Mutations in a minibinder against a RES family NAD+ phosphorylase

The target is a RES family NAD+ phosphorylase, with the sequence: MHALNRGPVFFGPAPGGRPQNRFDAPDQEYRVLYAAEHLEGAFVETVLRRPVGRILRRASVEERGWSILRPSRPLALAKLFDDGLQFHQIDASEISVDNYAPSRALALALYAEFNDLDGLAYRSRYNNGEICYAIFDRISPGEFDPGPVSPFVDHKDRVDAMMELYGAVFDTSLPIPPI

The starting binder is: STEQLISAILELIDEALDSGDPNHPNLWQVDPNDPERPLPYQPPPEPPPDGDADDPNDTSPAGRRRRAENRRLYPWALRRGRRGAARRRARAAR

A model of the two together, with the target as the first chain:
């Protein structure tokens, strides 16, 4: 698994990729690194984002891990939660439906208007106790020092705790026949 | 309107940046030397394609059942493209 062995700071989408995530640039004007304040936030936003009834393939978790990123300088993010509660509620009413165009337009406007703004901070839709970050590639990959990759297979107690926290279970199903 | 909302947010962020206060209520600082802030967790890289239950090109009975199950369990995850034609695959989110 070279993805786990690389441990690179990754601003997405991949070259030539379409926007996929909530705050991605609409036309590849910039790339975005997504992170969370805690592992629980990173887990719910990536591993659980499309579970059928929160049923996970064990391989999907065991092929992955996490890194802790140390920025080389303080990052200034636009705060879209708490005392920006109106931003969050407005996201829920206009921006947070399955149409990411308004969220992406906001991120583009913030990126284009403020060259001293490093990204956005927002609440996870799947766990409002968790703060997530969308960090612009204005910050070069060399300005992050990624810690070692921590494979989930080596941290089963943390995986089990997060699975319980989110009411998720591993799929014990029989193999699905090929088409 | 979305334009008016974005303009209002830009004005708030402009004021916050102009204040020179990194602790301004409209800013969030990730400071590697602040012991009160945990360092960011980078989530796993892009999930494997076979882990995506919303693959529209999976026309097998199992694939159709998974998509129907997702829509039943997560009705809040509306699909932009389901109008007129079968929805173009986008990741479910709110």
């Amino acid at each position: 698994m070279h993805a786990l062995n690389r441990g690179p700071v990754f601003f997405g989408p991949a070259p030539g990729g379409r926007p996929q995530n909530r705050f991605d640039a609409p036309d590849q004007e910039y790339r975005v690194l997504y992170a969370a304040e805690h592992l629980e936030g990173a887990f719910v936003e990536t591993v659980l984002r499309r579970p059928v009834g929160r049923i996970l393939r064990r391989a999907s978790v065991e092929e992955r891990g996490w890194s802790i990123l140390r920025p080389s300088r303080p990052l200034a993010l636009a705060k879209l939660f708490d005392d920006g509660l109106q931003f969050h509620q407005i996201d829920a009413s206009e921006i947070s439906v399955d149409n990411y165009a308004p969220s992406r337009a906001l991120a583009l406007a913030l990126y284009a208007e403020f060259n001293d703004l490093d990204g956005l901070a927002y609440r996870s839709r799947y766990n409002n106790g968790e703060i997530c970050y969308a960090i612009f590639d204005r910050i070069s990959p060399g300005e992050f020092d990624p810690g070692p990759v921590s494979p989930f297979v080596d941290h089963k107690d943390r995986v089990d705790a997060m699975m319980e926290l989110y009411g998720a279970v591993f799929d014990t199903s029989l193999p699905i026949p090929p088409i | 309107s979305t334009e008016q909302l974005i303009s209002a947010i830009l004005e708030l962020i402009d004021e916050a940046l102009d204040s020179g206060d990194p602790n301004h209520p409209n800013l969030w600082q990730v400071d590697p030397n602040d012991p009160e802030r945990p360092l960011p967790y980078q989530p796993p890289p892009e999930p494997p394609p076979d882990g995506d239950a919303d693959d529209p090109n999976d026309t097998s009975p199992a694939g159709r059942r998974r998509r129907a199950e997702n829509r039943r369990l997560y009705p809040w995850a509306l699909r932009r493209g389901r109008r007129g034609a079968a929805r173009r695959r986008a990741r479910a989110a709110r």

All structures and binding effects described here are computational predictions, not experimental measurements.

The first candidate, L39G+L78E, mutates the starting binder, which serves as the current lead. Binder loop residue L39 rests against target I68 and R70, while helical L78 makes no lasting contact. After these mutations, the binder is predicted to lose affinity. G39 only grazes the target, and binder N33 loses its hydrogen bond to target R70. Removing the leucine side chain may loosen this loop, although L78E could contribute.

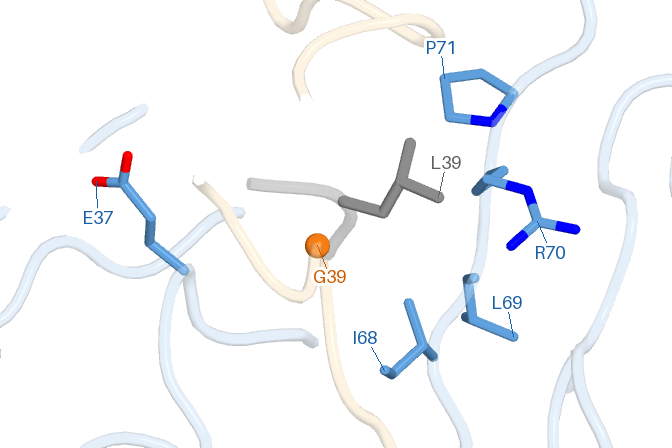
L39G near target E37, I68, L69, R70 and P71, with the old side chain gray, the new one orange and target residues blue. These views use one predicted model apiece and draw its polar contacts as dashes; the discussion ignores those that don't recur across predictions.

The next candidate is P32Y+R79N. Binder loop residue P32 touches target R70, P71 and R73, with a backbone hydrogen bond to R70; helical R79 has no regular partner. Due to this pair, the modelled interaction is undermined. Y32 reaches target P74 but abandons R70. Proline's rigidity may help shape the loop, though its effect is not isolated.

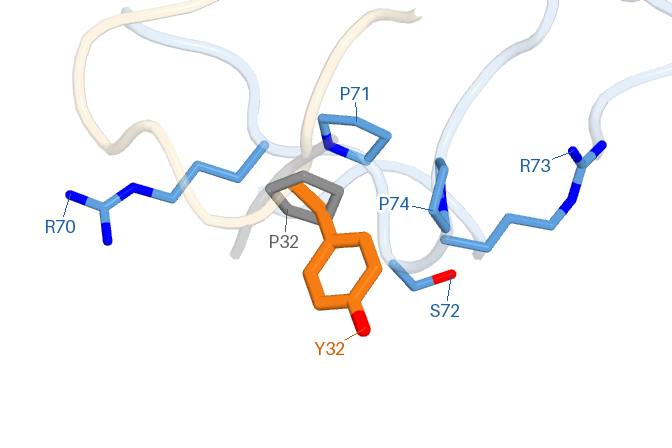
P32Y beside target R70, P71, S72, R73 and P74.

P38E replaces a binder loop proline lying against target E37. With this mutation, predicted affinity stays about level. E38 meets target I68 and forms a salt bridge with R70, but binder P32 and N33 lose contacts with that arginine, suggesting an even exchange.

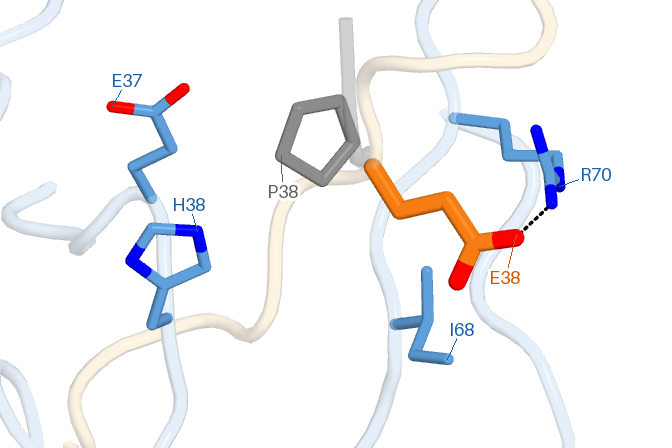
P38E with target E37, H38, I68 and R70.

In P25L+Y41L, binder P25 originally skims target K79 and D83. Y41, in the binder's second strand, pairs its backbone with target A36 and nestles against H38, L39, W66 and I68. The candidate shows lower predicted affinity than the current lead. L25 touches target G84, while L41 leaves the tyrosine's site for target L69. Losing both the strand pairing and the aromatic packing is a plausible cause.

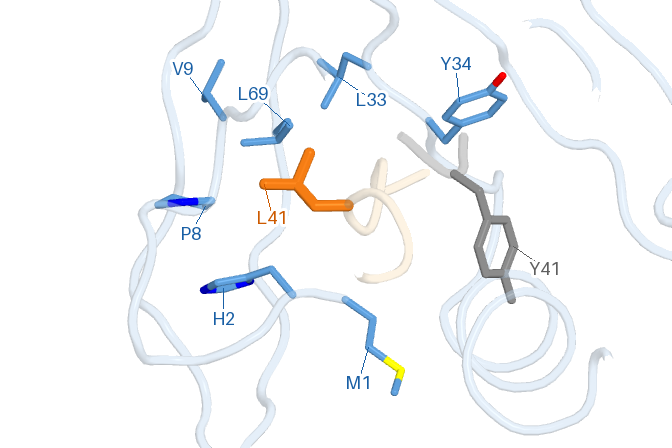
Y41L near target P8, V9, Y34 and L69, with the old binder superimposed on the new pose.

L27F+A92L alters binder L27, a first-strand residue that brushes target L77, K79 and L117, and A92, which has no stable contact in the last helix. The predicted interaction is essentially undisturbed. F27 settles against target A76 and L92 finds no partner, so the extra hydrophobic bulk appears to add little.

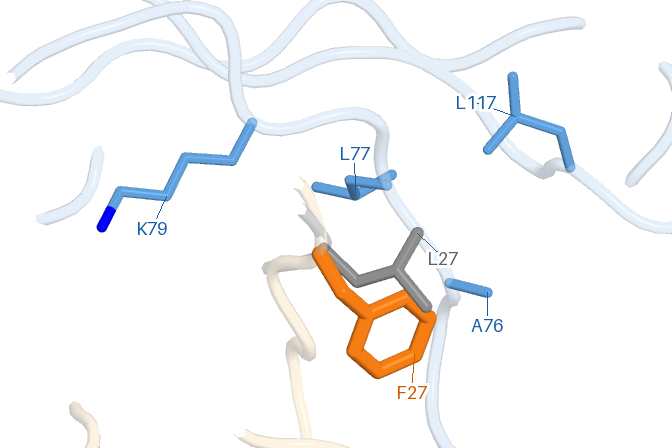
L27F among target A76, L77, K79 and L117.

N26W changes a binder loop residue whose backbone hydrogen-bonds to that of target K79. Affinity is expected to stay put. W26 retains the bond, which needs no particular side chain, and adds contact with target G84 and F87. Losing the bond between binder N33 and target R70 may offset this.

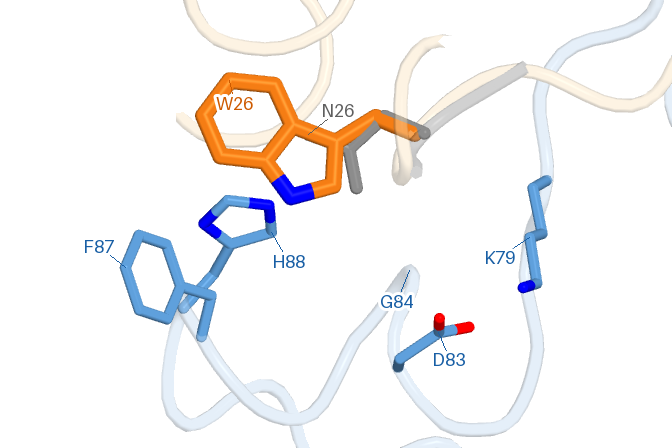
N26W with target K79, D83, G84, F87 and H88.

I13K+P40V affects two regions. Binder I13, in the first helix, sits against target A78, L110, F114 and L117; P40, in the second strand, pairs with target L69 and touches Y133. After these mutations, computed affinity falls. K13 hydrogen-bonds to the backbone of target K79 and G84 but loses L117, and its charge probably suits this hydrophobic patch poorly. The strand also slips by one residue, putting V40 in the site binder Y41 occupied. Either change could be responsible.

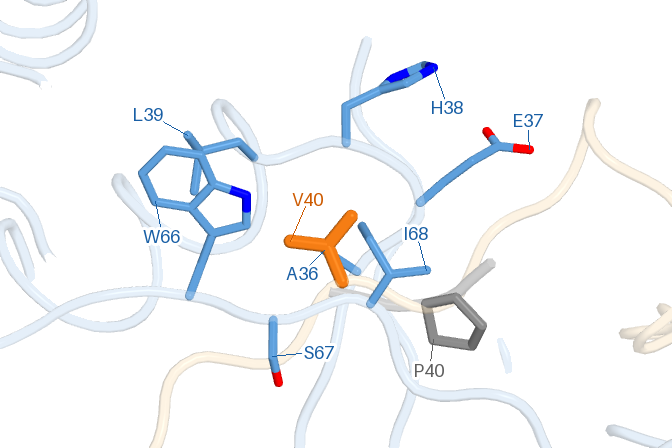
P40V beside target A36, E37, H38, L39, W66 and I68.

I6F+L39A replaces binder I6, which meets target helix residues A105 and L106, and binder L39, which lies on target I68 and R70. The predicted interaction is weakened. F6 additionally reaches target P102, whereas A39 makes only glancing contact. The parallel with L39G suggests that a very small residue serves position 39 poorly, though neither mutation is tested alone.

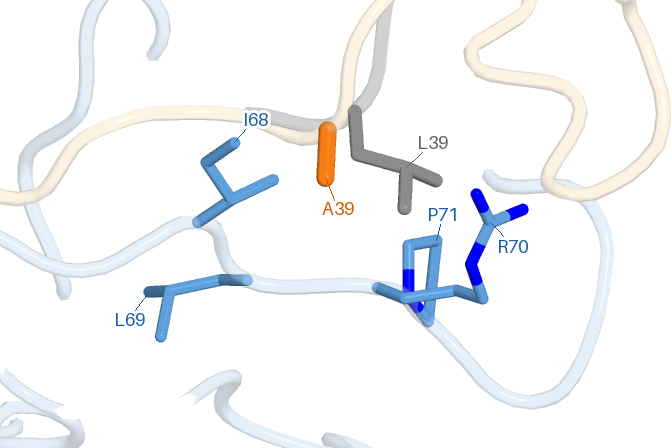
L39A near target I68, L69, R70 and P71.

A93N changes a residue at the end of the binder's last helix with no persistent target contact. Affinity will probably stay the same, according to the prediction. N93 likewise finds no partner, consistent with a position outside the interface.

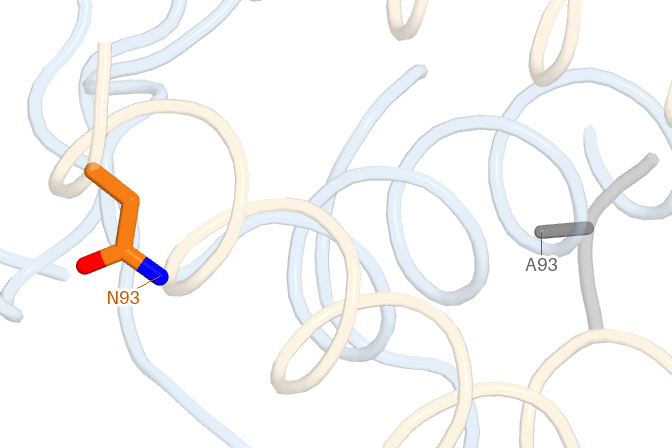
A93N, with the old binder superimposed on the new pose and no target residue close enough to draw.

L27Q+Y41R revisits binder L27, lightly touching target L77, K79 and L117, and Y41, set against target H38, L39, W66 and I68. The binder shows a large predicted loss in affinity. Q27 remains peripheral, and R41 keeps the tyrosine's neighbors and its backbone bond to target A36. Those contacts do not explain the size of the loss, but a charge may be costly in this largely hydrophobic site. L27Q may share the blame.

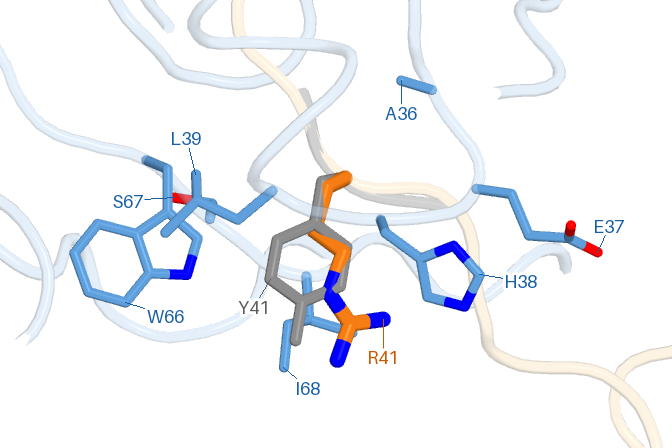
Y41R against target A36, H38, L39, W66 and I68.

In L12R+D58G, binder L12 of the first helix just reaches target Q86 and F87, while loop residue D58 has no consistent contact. The modelled interaction is largely unaffected. R12 leans on target L85 and G58 remains unengaged. Position 12 probably tolerates charge because it lies at the interface's edge.

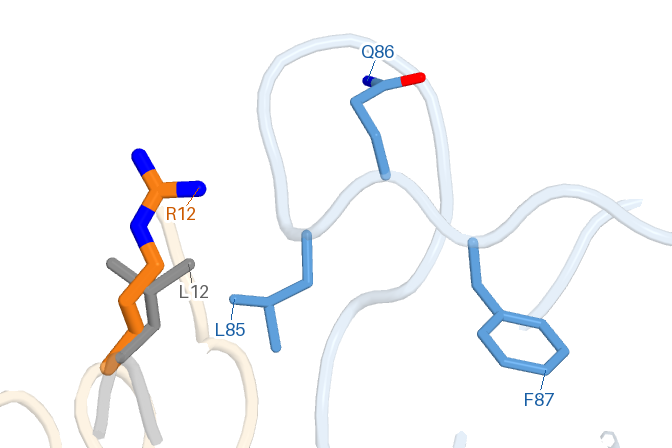
L12R beside target L85, Q86 and F87.

P40M replaces the binder proline that pairs with target L69 and touches Y133. With this mutation, affinity is predicted to increase, and the candidate becomes the current lead. The strand slips again: M40 pairs with target A36 and contacts E37, H38, L39 and I68, while binder L39 takes over target L69 and Y133. Methionine offers a flexible hydrophobic side chain and the backbone NH that proline lacks. Valine also has that NH and slips similarly, so either methionine fits better or I13K masked a benefit.

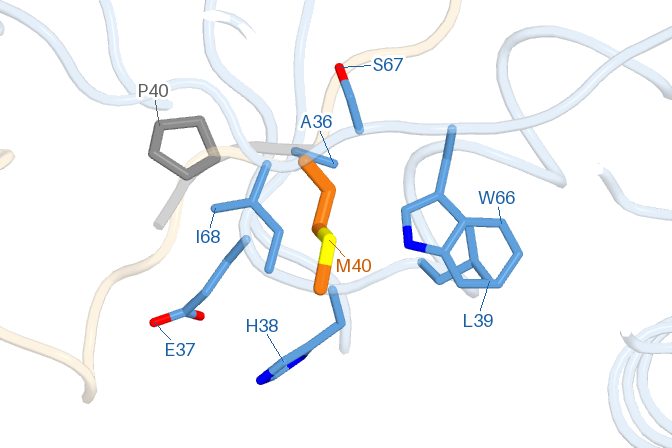
P40M with target A36, E37, H38, L39 and I68.

P38S+P43V is built on this new lead, where binder loop residue P38 touches target E37 and P43 only skirts target G65. The binder shows a further predicted gain in affinity, and both mutations are carried forward. S38 hydrogen-bonds to target R70, and V43 fits against target A42, T46 and F152. The strand returns to its original register, with binder Y41 opposite target A36 and M40 against target A35, L69, Y133 and F144. Better hydrophobic packing may explain the gain, but neither mutation can be credited separately.

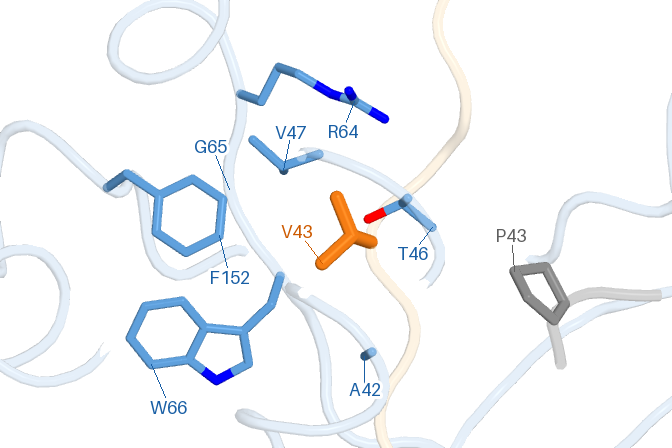
P43V near target A42, T46, G65 and F152, with the old binder superimposed on the new pose.

L39E+A53G changes binder L39, now resting on target I68, and loop residue A53, which grazes target R18. The predicted interaction holds roughly steady, and the current lead is retained. E39 keeps the I68 contact and adds a salt bridge to target R70, while G53 has no lasting partner. Side-chain length may therefore matter more than hydrophobicity at position 39.

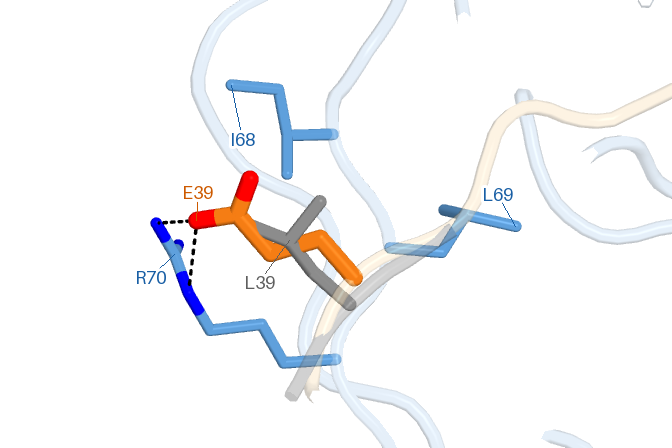
L39E beside target I68, L69 and R70.

W28Y replaces a first-strand binder residue that pairs with target L77, hydrogen-bonds to Y133 and packs among L77, K79, F81, A121, I131 and Y133. Expected affinity stays about the same, so the mutation is not kept. Y28 preserves the pairing and most of the packing, and hydrogen-bonds to target E37 instead. Either aromatic ring seems adequate.

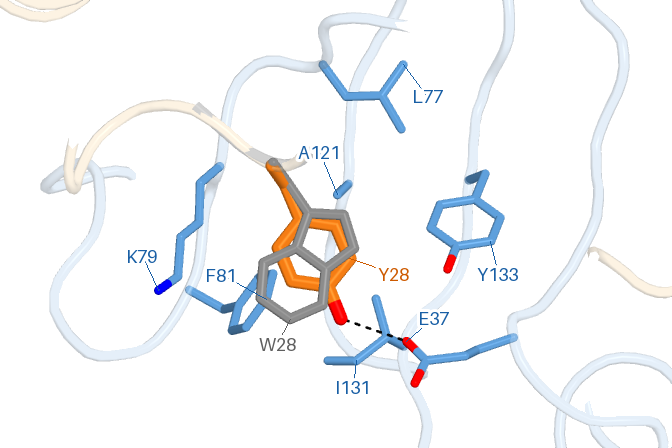
W28Y among target E37, L77, K79, F81, A121, I131 and Y133.

The best design carries P38S+P40M+P43V and is predicted to bind far better than the starting binder, with a confidently modelled interface. Its sequence is: STEQLISAILELIDEALDSGDPNHPNLWQVDPNDPERSLMYQVPPEPPPDGDADDPNDTSPAGRRRRAENRRLYPWALRRGRRGAARRRARAAR

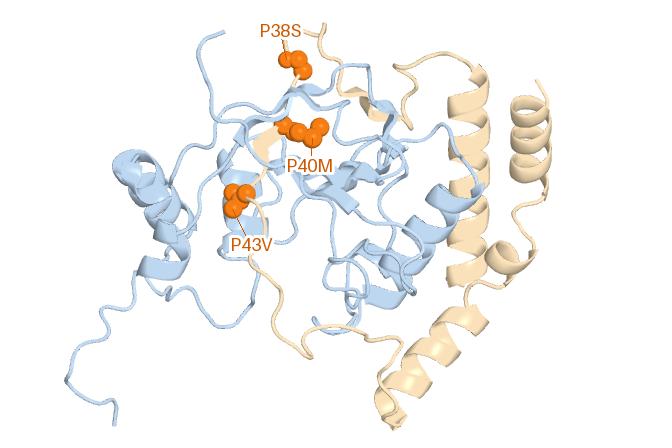
The final complex, with the target pale blue, the binder pale orange and side chains that differ from the start as orange spheres.

The predictions favor a binder that combines a hydrophobic helix face with strand pairing. Binder I6, L10, I13 and L17 cover target A105, L106, L110 and F114, while binder W28 and V30 pair with target L77 and L75, and binder residues 40 to 42 with target L69, A36 and S67. The preferred side chains are tryptophan or tyrosine at 28, methionine at 40 and tyrosine at 41, with serine at 38 and valine at 43 supported as a pair. Position 39 accepts leucine or glutamate. Judging from paired mutations, it seems best to avoid positive charge at 13 or 41, leucine at 41, tyrosine at 32, and glycine or alanine at 39. Extra bulk at 26 or 27 and salt bridges to target R70 bring no clear predicted benefit.